# Fitting a minibinder to a 2Fe-2S ferredoxin-type domain

The surface this binder covers has two parts: a short helix with an exposed phenylalanine, and a cysteine-rich loop edged by acidic residues. It belongs to a 2Fe-2S ferredoxin-type domain-containing protein from Rhodospirillales.

Target sequence: MTATDKDTAGEAGAVRITFVLNDGTRRSVTGRPCQSLMQLAKSNGIPGIEGDCGGNCVCGTCLVSHLSDLPLPPVQTVESEMLVFLASGDASARLACQIPVDERFDGLVVKVAGLI

Starting binder: SEEEEIERRYEEVEREAEKFKKKVRHSKMMHKFVRRFLRQMRLKRRNGELTAKVVLAMYLVLMALKRFYEEQQ

Predicted complex (target, then binder):
Amino acid sequence: MTATDKDTAGEAGAVRITFVLNDGTRRSVTGRPCQSLMQLAKSNGIPGIEGDCGGNCVCGTCLVSHLSDLPLPPVQTVESEMLVFLASGDASARLACQIPVDERFDGLVVKVAGLI
Amino acid sequence: SEEEEIERRYEEVEREAEKFKKKVRHSKMMHKFVRRFLRQMRLKRRNGELTAKVVLAMYLVLMALKRFYEEQQ
């Protein structure tokens, strides 16, 4: 009697994040913690986010604008310098490599900046 | 004038970036990063977007690029 079935785990800690592309297209993806927003975008084929430097804030290829009203982690010094350089005048700008995927960010919406 | 000082500081950072680009030409990754950095600097100048704050940020980003390179050595 009774084979012991091992249930597949559900998506514990998964959050839904929306990327708005430059053409207005909205791409909603499911992310799990322990990765950055940049990594999530790359694994889901979101155009315009490259992350050439692996998240070291020296290439600027993961620039996004935050469109939702969720609180994000504070901007650190190196990120701030890159944002002033690339996106002065856009108070909503962040580097996606600096935003962790986190349960607090379920419903996060960002626009891809489209920088080359 | 203030505008002349901003341009002088920009030119100093651009010169340092060009020198650094030559130093790292053996590294395809670093050369690509420095080329992209210079392109963005020049775009800002071309678009009339230079301010003291932006030029300071250019300098600080260049220093971060140099530190990143040194950490790879």

The 73-residue binder meets this surface with its second and third helices. They gather around the target's Phe85 and cover its loop near Val58, while basic side chains reach the target's Glu50 and Asp52.

All structures and outcomes here are computed, from predicted complexes evaluated at their interface, and none is measured. Each variant changes two binder positions in the current lead, initially the starting design, and is compared with that lead.

## 1. Positions 37 and 44

The binder's Phe37 rests on the target's Phe85, and its Lys44 hydrogen-bonds to the target backbone at Phe85 and Leu86. What happens with valine in place of Phe37 and arginine in place of Lys44?

Computed binding goes down sharply, and no reliable bound arrangement emerges. Valine may be too short to cover Phe85, though the arginine could share the blame.

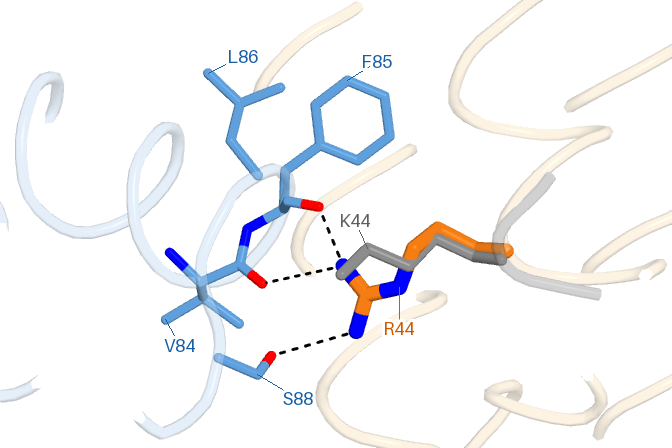
Arginine in place of Lys44 near the target's Phe85 and Leu86, with the old side chain gray, the new one orange and target residues blue. Here and below, any dashes link polar atoms that lie close in one sampled model; the text goes by what most predictions agree on, which may be fewer bonds.

## 2. Positions 36 and 40

The binder's Arg36 forms salt bridges with the target's Glu50 and Asp52, while its Gln40 lies against the target's Phe85 and Leu86. How do valine in place of Arg36 and tryptophan in place of Gln40 fare?

This variant scores far below the current lead, and its placement is uncertain. Plausibly it gives up charge pairing while forcing a large ring into limited space.

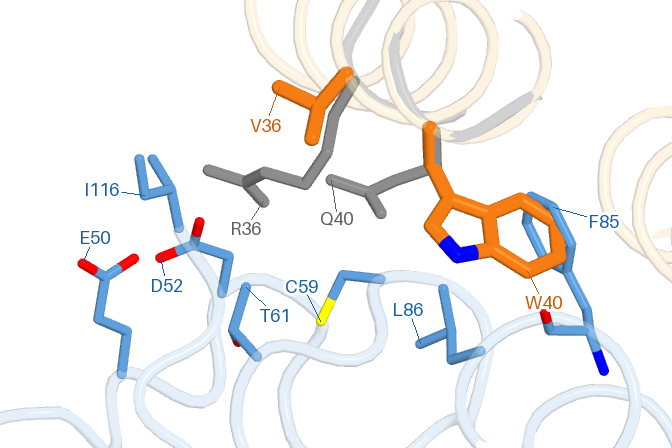
Valine in place of Arg36 and tryptophan in place of Gln40, overlaid on the earlier design's pose near the target's Glu50, Asp52 and Phe85.

## 3. Positions 32 and 65

What about glycine in place of Lys32, which pairs with the target's Asp52, and isoleucine in place of Leu65, which touches the target's Val58?

Predicted binding is about the same, and the current lead stays. Gly32 makes no lasting contact, while Ile65 still meets Val58. The lost salt bridge seems dispensable, perhaps because the binder's Arg36 also serves that acidic patch.

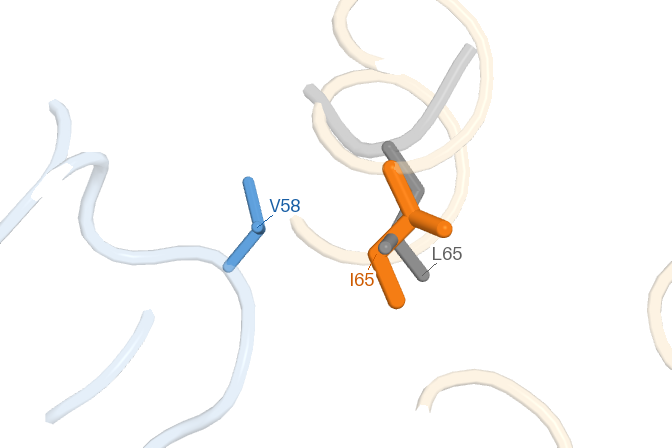
Isoleucine in place of Leu65, beside the target's Val58.

## 4. Positions 33 and 60

The binder's Phe33 spreads across the target's Asp52, Cys53, Val58 and Cys59, and its Leu60 leans on the target's Glu81. What follows from arginine in place of Phe33 and glutamate in place of Leu60?

The pair is expected to reduce affinity greatly. Arg33 retains only Cys59, Glu60 sits against Glu81, and the binder's Lys44 loses its hydrogen bond to the target's Leu86. Poorer loop coverage and repulsion between the acids are both likely costs.

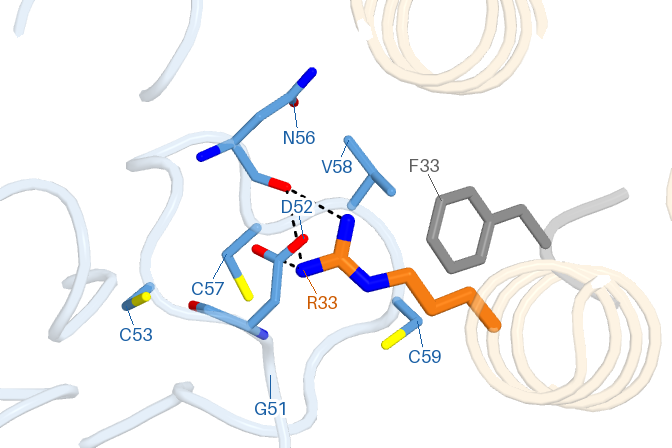
Arginine in place of Phe33, by the target's Asp52, Cys53, Val58 and Cys59.

## 5. Positions 33 and 37

The binder's Phe33 covers the target's cysteine-rich loop, and its Phe37 meets the target's Phe85. How does the interface respond to tyrosine in place of Phe33 and aspartate in place of Phe37?

Computed binding falls steeply, leaving no dependable pose. Burying a carboxylate against Phe85 is probably costly; the effect of tyrosine's hydroxyl cannot be separated from it.

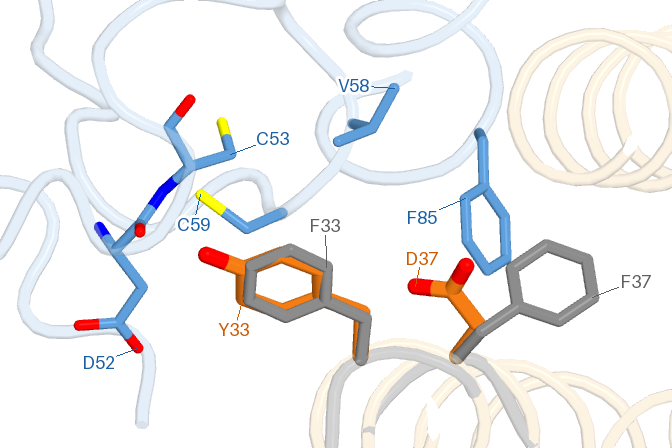
Tyrosine in place of Phe33 and aspartate in place of Phe37, superimposed on the earlier design's pose near the target's Val58, Cys59 and Phe85.

## 6. Positions 36 and 40

Suppose we have asparagine in place of Arg36, the partner of the target's Glu50 and Asp52, and arginine in place of Gln40, which adjoins the target's Phe85 and Leu86. What would you expect?

The variant scores about level with the current lead and is not kept. Asn36 has no stable partner, and the binder's Lys44 loses its bond to Leu86. Arg40, however, preserves the glutamine's packing and hydrogen-bonds to the target's Cys59 backbone, which may offset those losses.

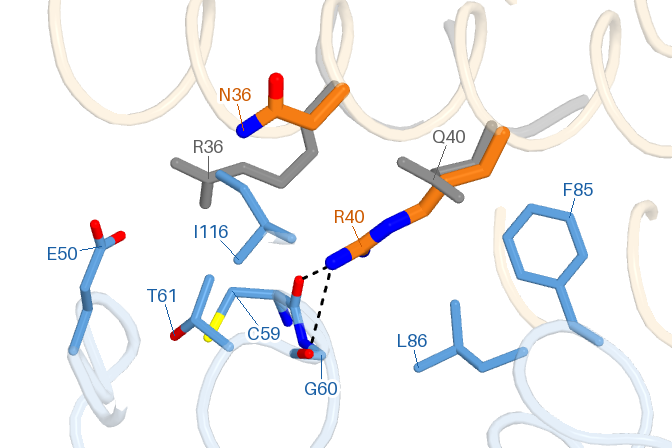
Arginine in place of Gln40 and asparagine in place of Arg36, with the target's Glu50, Cys59, Phe85 and Leu86.

## 7. Positions 61 and 68

The binder's Val61 nestles among the target's Glu81, Met82 and Phe85, and its Phe68 touches the target's Asn56 and Val58. What do phenylalanine in place of Val61 and tyrosine in place of Phe68 do?

They are predicted to impair binding severely. Tyr68 keeps the same neighbors, while Phe61 leaves Glu81 and reaches the target's Val58 and Leu86. The binder's Gln40 and Lys44 both lose Leu86, with Lys44 now bonding to the target's Ser88. The larger ring at 61 may wedge the interface out of position.

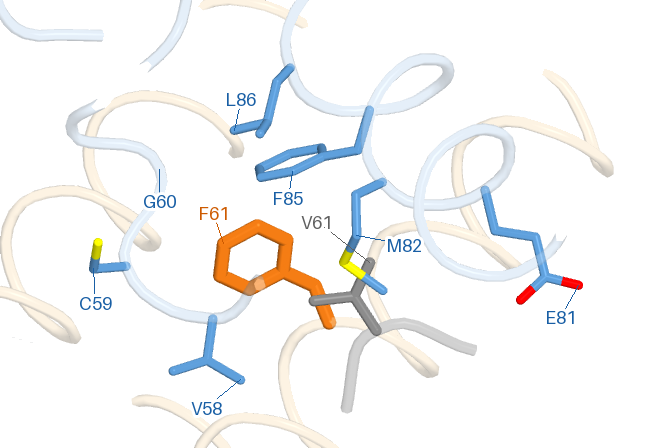
Phenylalanine in place of Val61, among the target's Val58, Met82, Phe85 and Leu86.

## 8. Positions 36 and 37

Consider glycine in place of Arg36, which pairs with the target's acidic patch, and isoleucine in place of Phe37, which contacts the target's Phe85. Where does this variant land?

It scores far below the current lead, with no trustworthy docking geometry. Glycine cannot form the salt bridges and may loosen the helix, while isoleucine, although hydrophobic, probably substitutes poorly for a flat ring.

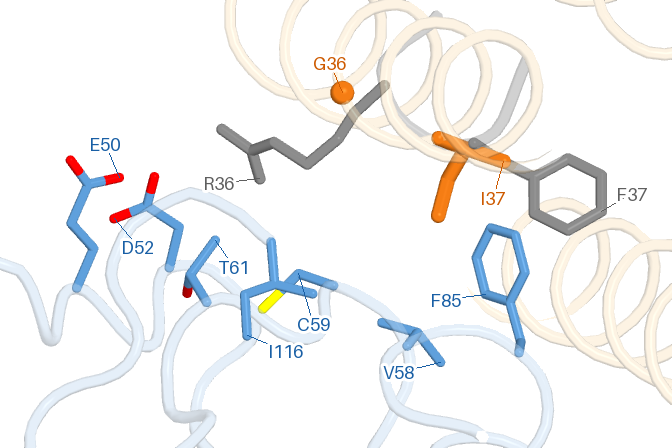
Glycine in place of Arg36 and isoleucine in place of Phe37, near the target's Glu50, Asp52 and Phe85.

## 9. Positions 36 and 37

These same binder residues face the target's Glu50, Asp52 and Phe85. What about aspartate in place of Arg36 and tyrosine in place of Phe37?

Expected affinity drops a long way, and the binder cannot be placed with confidence. Aspartate likely repels the acidic patch, so this says little about tyrosine alone.

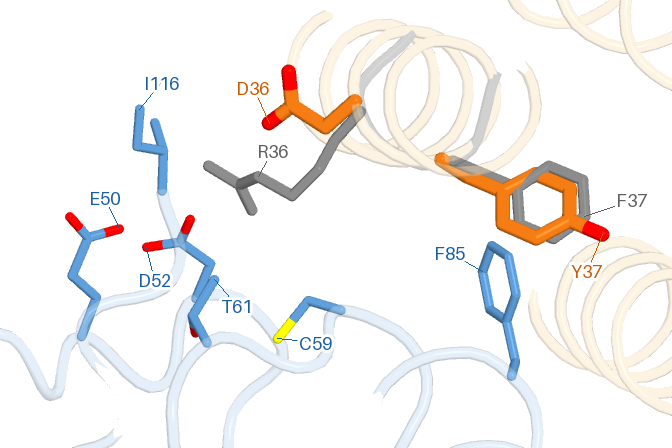
Aspartate in place of Arg36 and tyrosine in place of Phe37, overlaid on the earlier design's pose beside the target's Glu50, Asp52 and Phe85.

## 10. Positions 61 and 65

The binder's Val61 sits against the target's helix, and its Leu65 against the target's Val58. What comes of histidine in place of Val61 and lysine in place of Leu65?

A large loss of binding is predicted, and the model offers no convincing complex. Histidine may be too bulky and polar for valine's niche, and lysine may bring an unpaired charge against Val58.

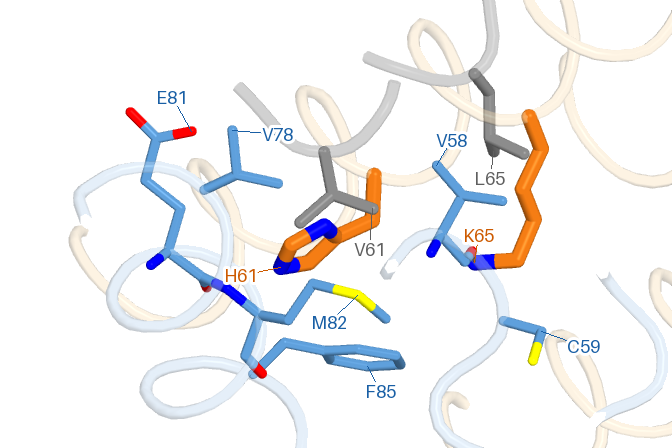
Histidine in place of Val61 and lysine in place of Leu65, with the target's Val58, Glu81, Met82 and Phe85.

## 11. Positions 33 and 68

The binder's Phe33 and Phe68 both lie on the target's loop, sharing its Val58. How do histidine in place of Phe33 and tyrosine in place of Phe68 compare?

Computed binding goes down. Tyr68 holds the former contacts, but His33 only grazes the target's Cys59. Lost hydrophobic coverage at 33 therefore looks the likelier cause.

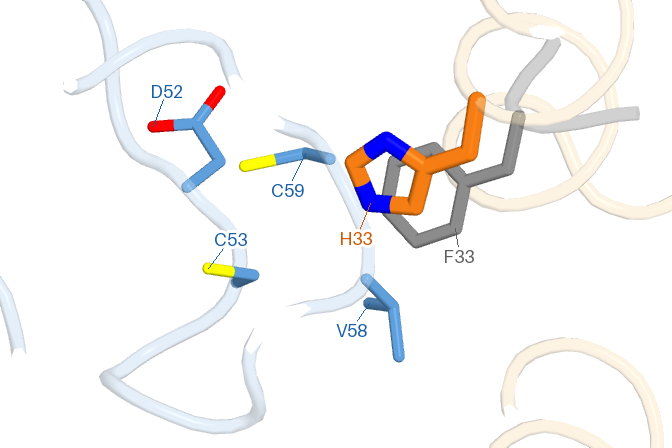
Histidine in place of Phe33, near the target's Asp52, Cys53, Val58 and Cys59.

## 12. Positions 41 and 60

What is the effect of phenylalanine in place of Met41, a neighbor of the target's Phe85, together with phenylalanine in place of Leu60, a neighbor of the target's Glu81?

The changes are expected to reduce affinity substantially. Both rings keep those partners, yet the binder's Arg36 loses the target's Thr61, and its Gln40 packing and Lys44 hydrogen bond at the target's Leu86 disappear. A rigid ring at 41 may push the second helix aside.

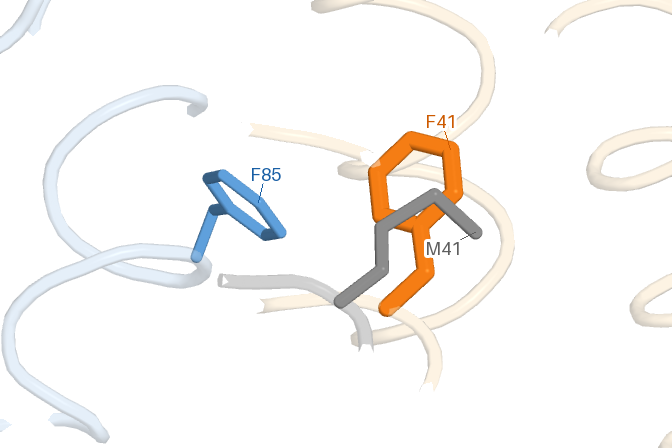
Phenylalanine in place of Met41, beside the target's Phe85.

## 13. Positions 60 and 61

The binder's Leu60 and Val61 both touch the target's Glu81, and the valine also meets the target's Met82 and Phe85. What happens with arginine in place of Leu60 and tyrosine in place of Val61?

The result scores far below the current lead. Arg60 gains a salt bridge to Glu81, and Tyr61 hydrogen-bonds to the target backbone at Val58 and Gly60. But the binder's second helix loses contacts with the target's Thr61 and Leu86. As with phenylalanine, bulk at 61 seems to cost more than new contacts repay.

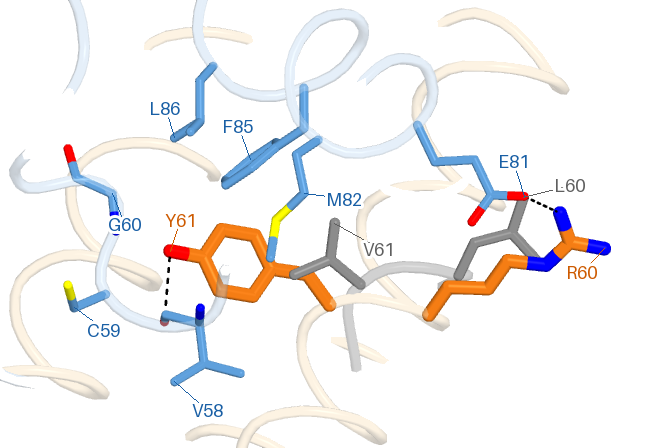
Tyrosine in place of Val61 and arginine in place of Leu60, among the target's Val58, Gly60, Glu81 and Phe85.

## 14. Positions 54 and 68

The binder's Val54 just brushes the target's Val84 and Ser88, while its Phe68 rests on the target's Asn56 and Val58. What should threonine in place of Val54 and proline in place of Phe68 do?

They are predicted to impair binding heavily, and the bound position becomes unclear. Proline is the stronger suspect, since it removes the aromatic ring and lacks the backbone hydrogen-bond donor that a helix uses.

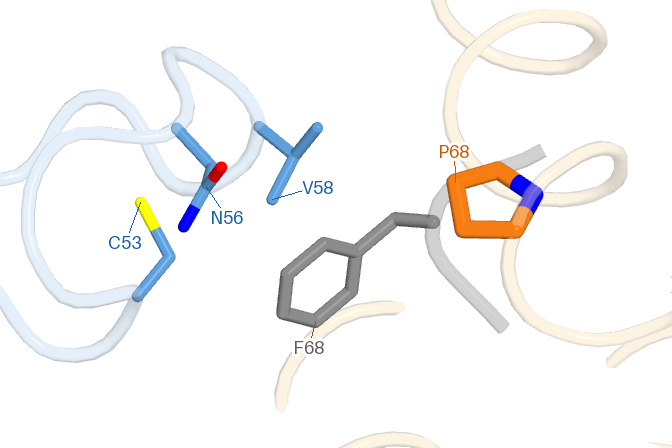
Proline in place of Phe68, laid over the earlier design's pose near the target's Cys53, Asn56 and Val58.

## 15. Positions 53 and 60

Take glutamate in place of Lys53, which touches the target's Val84, and tyrosine in place of Leu60, which touches the target's Glu81. What is your guess?

Computed binding holds roughly steady, so the starting design remains the current lead. Both new residues keep the old partners. The binder's Arg39 gains a hydrogen bond to the target's Ile116 backbone, while its Arg36 loses the target's Glu50. Position 60 can apparently accommodate a ring, which points toward position 41 as the trouble in variant 12.

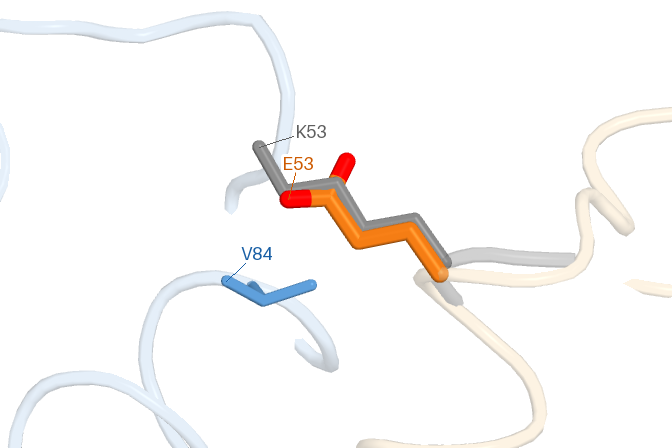
Glutamate in place of Lys53, beside the target's Val84.

## 16. Positions 60 and 65

The binder's Leu60 and Leu65 lie against the target's Glu81 and Val58, respectively. What results from asparagine in place of Leu60 and glutamine in place of Leu65?

Computed binding goes up, and this variant becomes the current lead. Both amides preserve the packing, while Asn60 hydrogen-bonds to Glu81 and Gln65 to the Val58 backbone. Elsewhere, the binder's Lys32 gains a salt bridge to the target's Glu50, and its Arg36 loses the one to the target's Asp52. The amides probably satisfy polar groups that leucine could only cover, though neither can be credited alone.

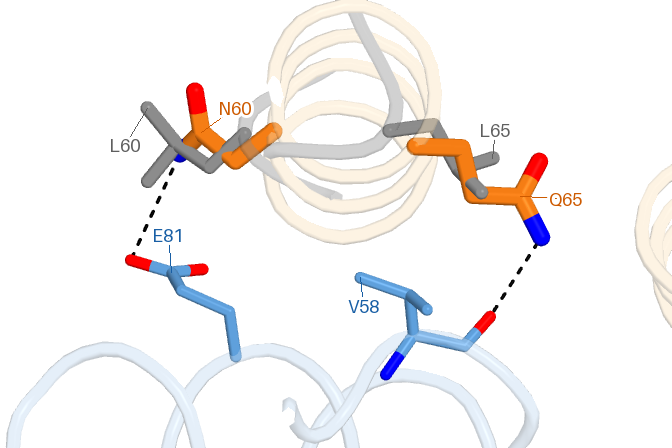
Asparagine in place of Leu60 and glutamine in place of Leu65, with the target's Glu81 and Val58.

## 17. Positions 36 and 39

The binder's Arg36 now pairs with the target's Glu50 and leans on the target's Thr61, while its Arg39 scarcely reaches the target's Ile116. How do lysine in place of Arg36 and methionine in place of Arg39 perform?

This variant scores below the current lead and is set aside. Lys36 keeps the salt bridge but loses Thr61, and Met39 settles against Ile116. These contacts do not clearly explain the decline.

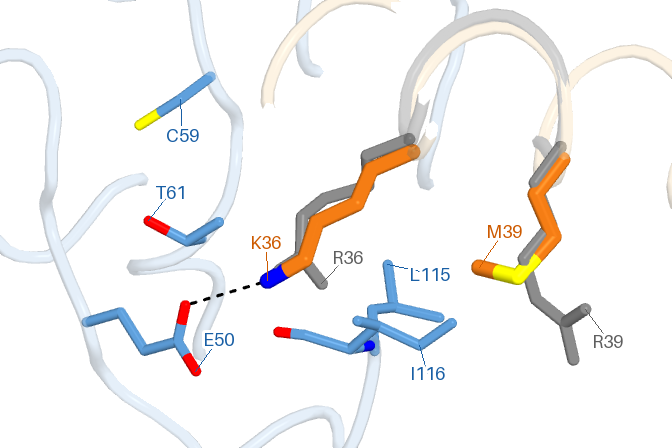
Lysine in place of Arg36 and methionine in place of Arg39, near the target's Glu50, Thr61 and Ile116.

## 18. Positions 33 and 64

The binder's Phe33 covers the target's Asp52, Cys53, Val58 and Cys59, while its Ala64 only skims that valine. What do isoleucine in place of Phe33 and methionine in place of Ala64 bring?

Together they are predicted to improve binding, and both are carried forward. Ile33 retains Cys53, Val58 and Cys59, and Met64 extends to the target's Cys57, Val78 and Glu81. The binder's Arg36 regains Asp52 but lets go of the target's Thr61. Methionine plausibly fills space between the target's loop and helix while isoleucine maintains hydrophobic cover, but their separate contributions are unknown.

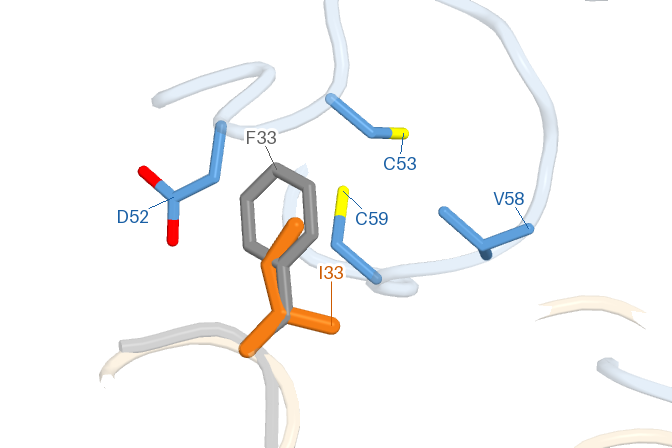
Isoleucine in place of Phe33, by the target's Asp52, Cys53, Val58 and Cys59.

## What this target wants from a binder

The best design overall carries Ile33, Asn60, Met64 and Gln65, from variants 16 and 18. It scores far above the starting design, and its interface is predicted with confidence.

Final binder: SEEEEIERRYEEVEREAEKFKKKVRHSKMMHKIVRRFLRQMRLKRRNGELTAKVVLAMYNVLMMQKRFYEEQQ

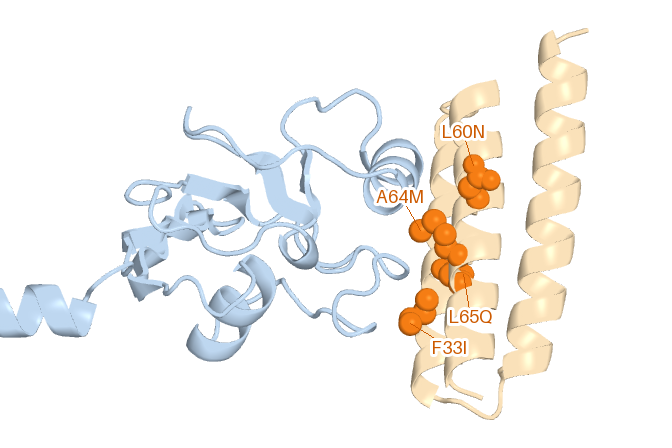
The whole final complex, with the target pale blue, the binder pale orange and side chains that differ from the start as orange spheres.

The predictions favor a snug hydrophobic enclosure for the target's Phe85, built from the binder's Phe37, Met41, Ala57, Met58 and Val61. The binder's Gln40 and Lys44 border it, with the lysine bonding to the target backbone. Over the target's cysteine-rich loop, they favor nonpolar side chains at binder positions 33 and 68, and a long, flexible one at 64 that also reaches the target's helix.

Polar groups are favored where they find partners without crowding: neutral amides at binder positions 60 and 65 for the target's Glu81 and Val58 backbone, and positive charge near the target's Glu50 and Asp52. The binder's Lys32 and Arg36 supply that charge, although each is replaced in one variant with little predicted effect.

Because every change comes paired, the cautions are inferences. The predictions argue against replacing the binder's Phe37, putting rings at 41 or 61, polar or charged side chains at 33, an acid at 36, or proline in the contact helix. They favor additions that leave the fit around the target's Phe85 and Leu86 intact.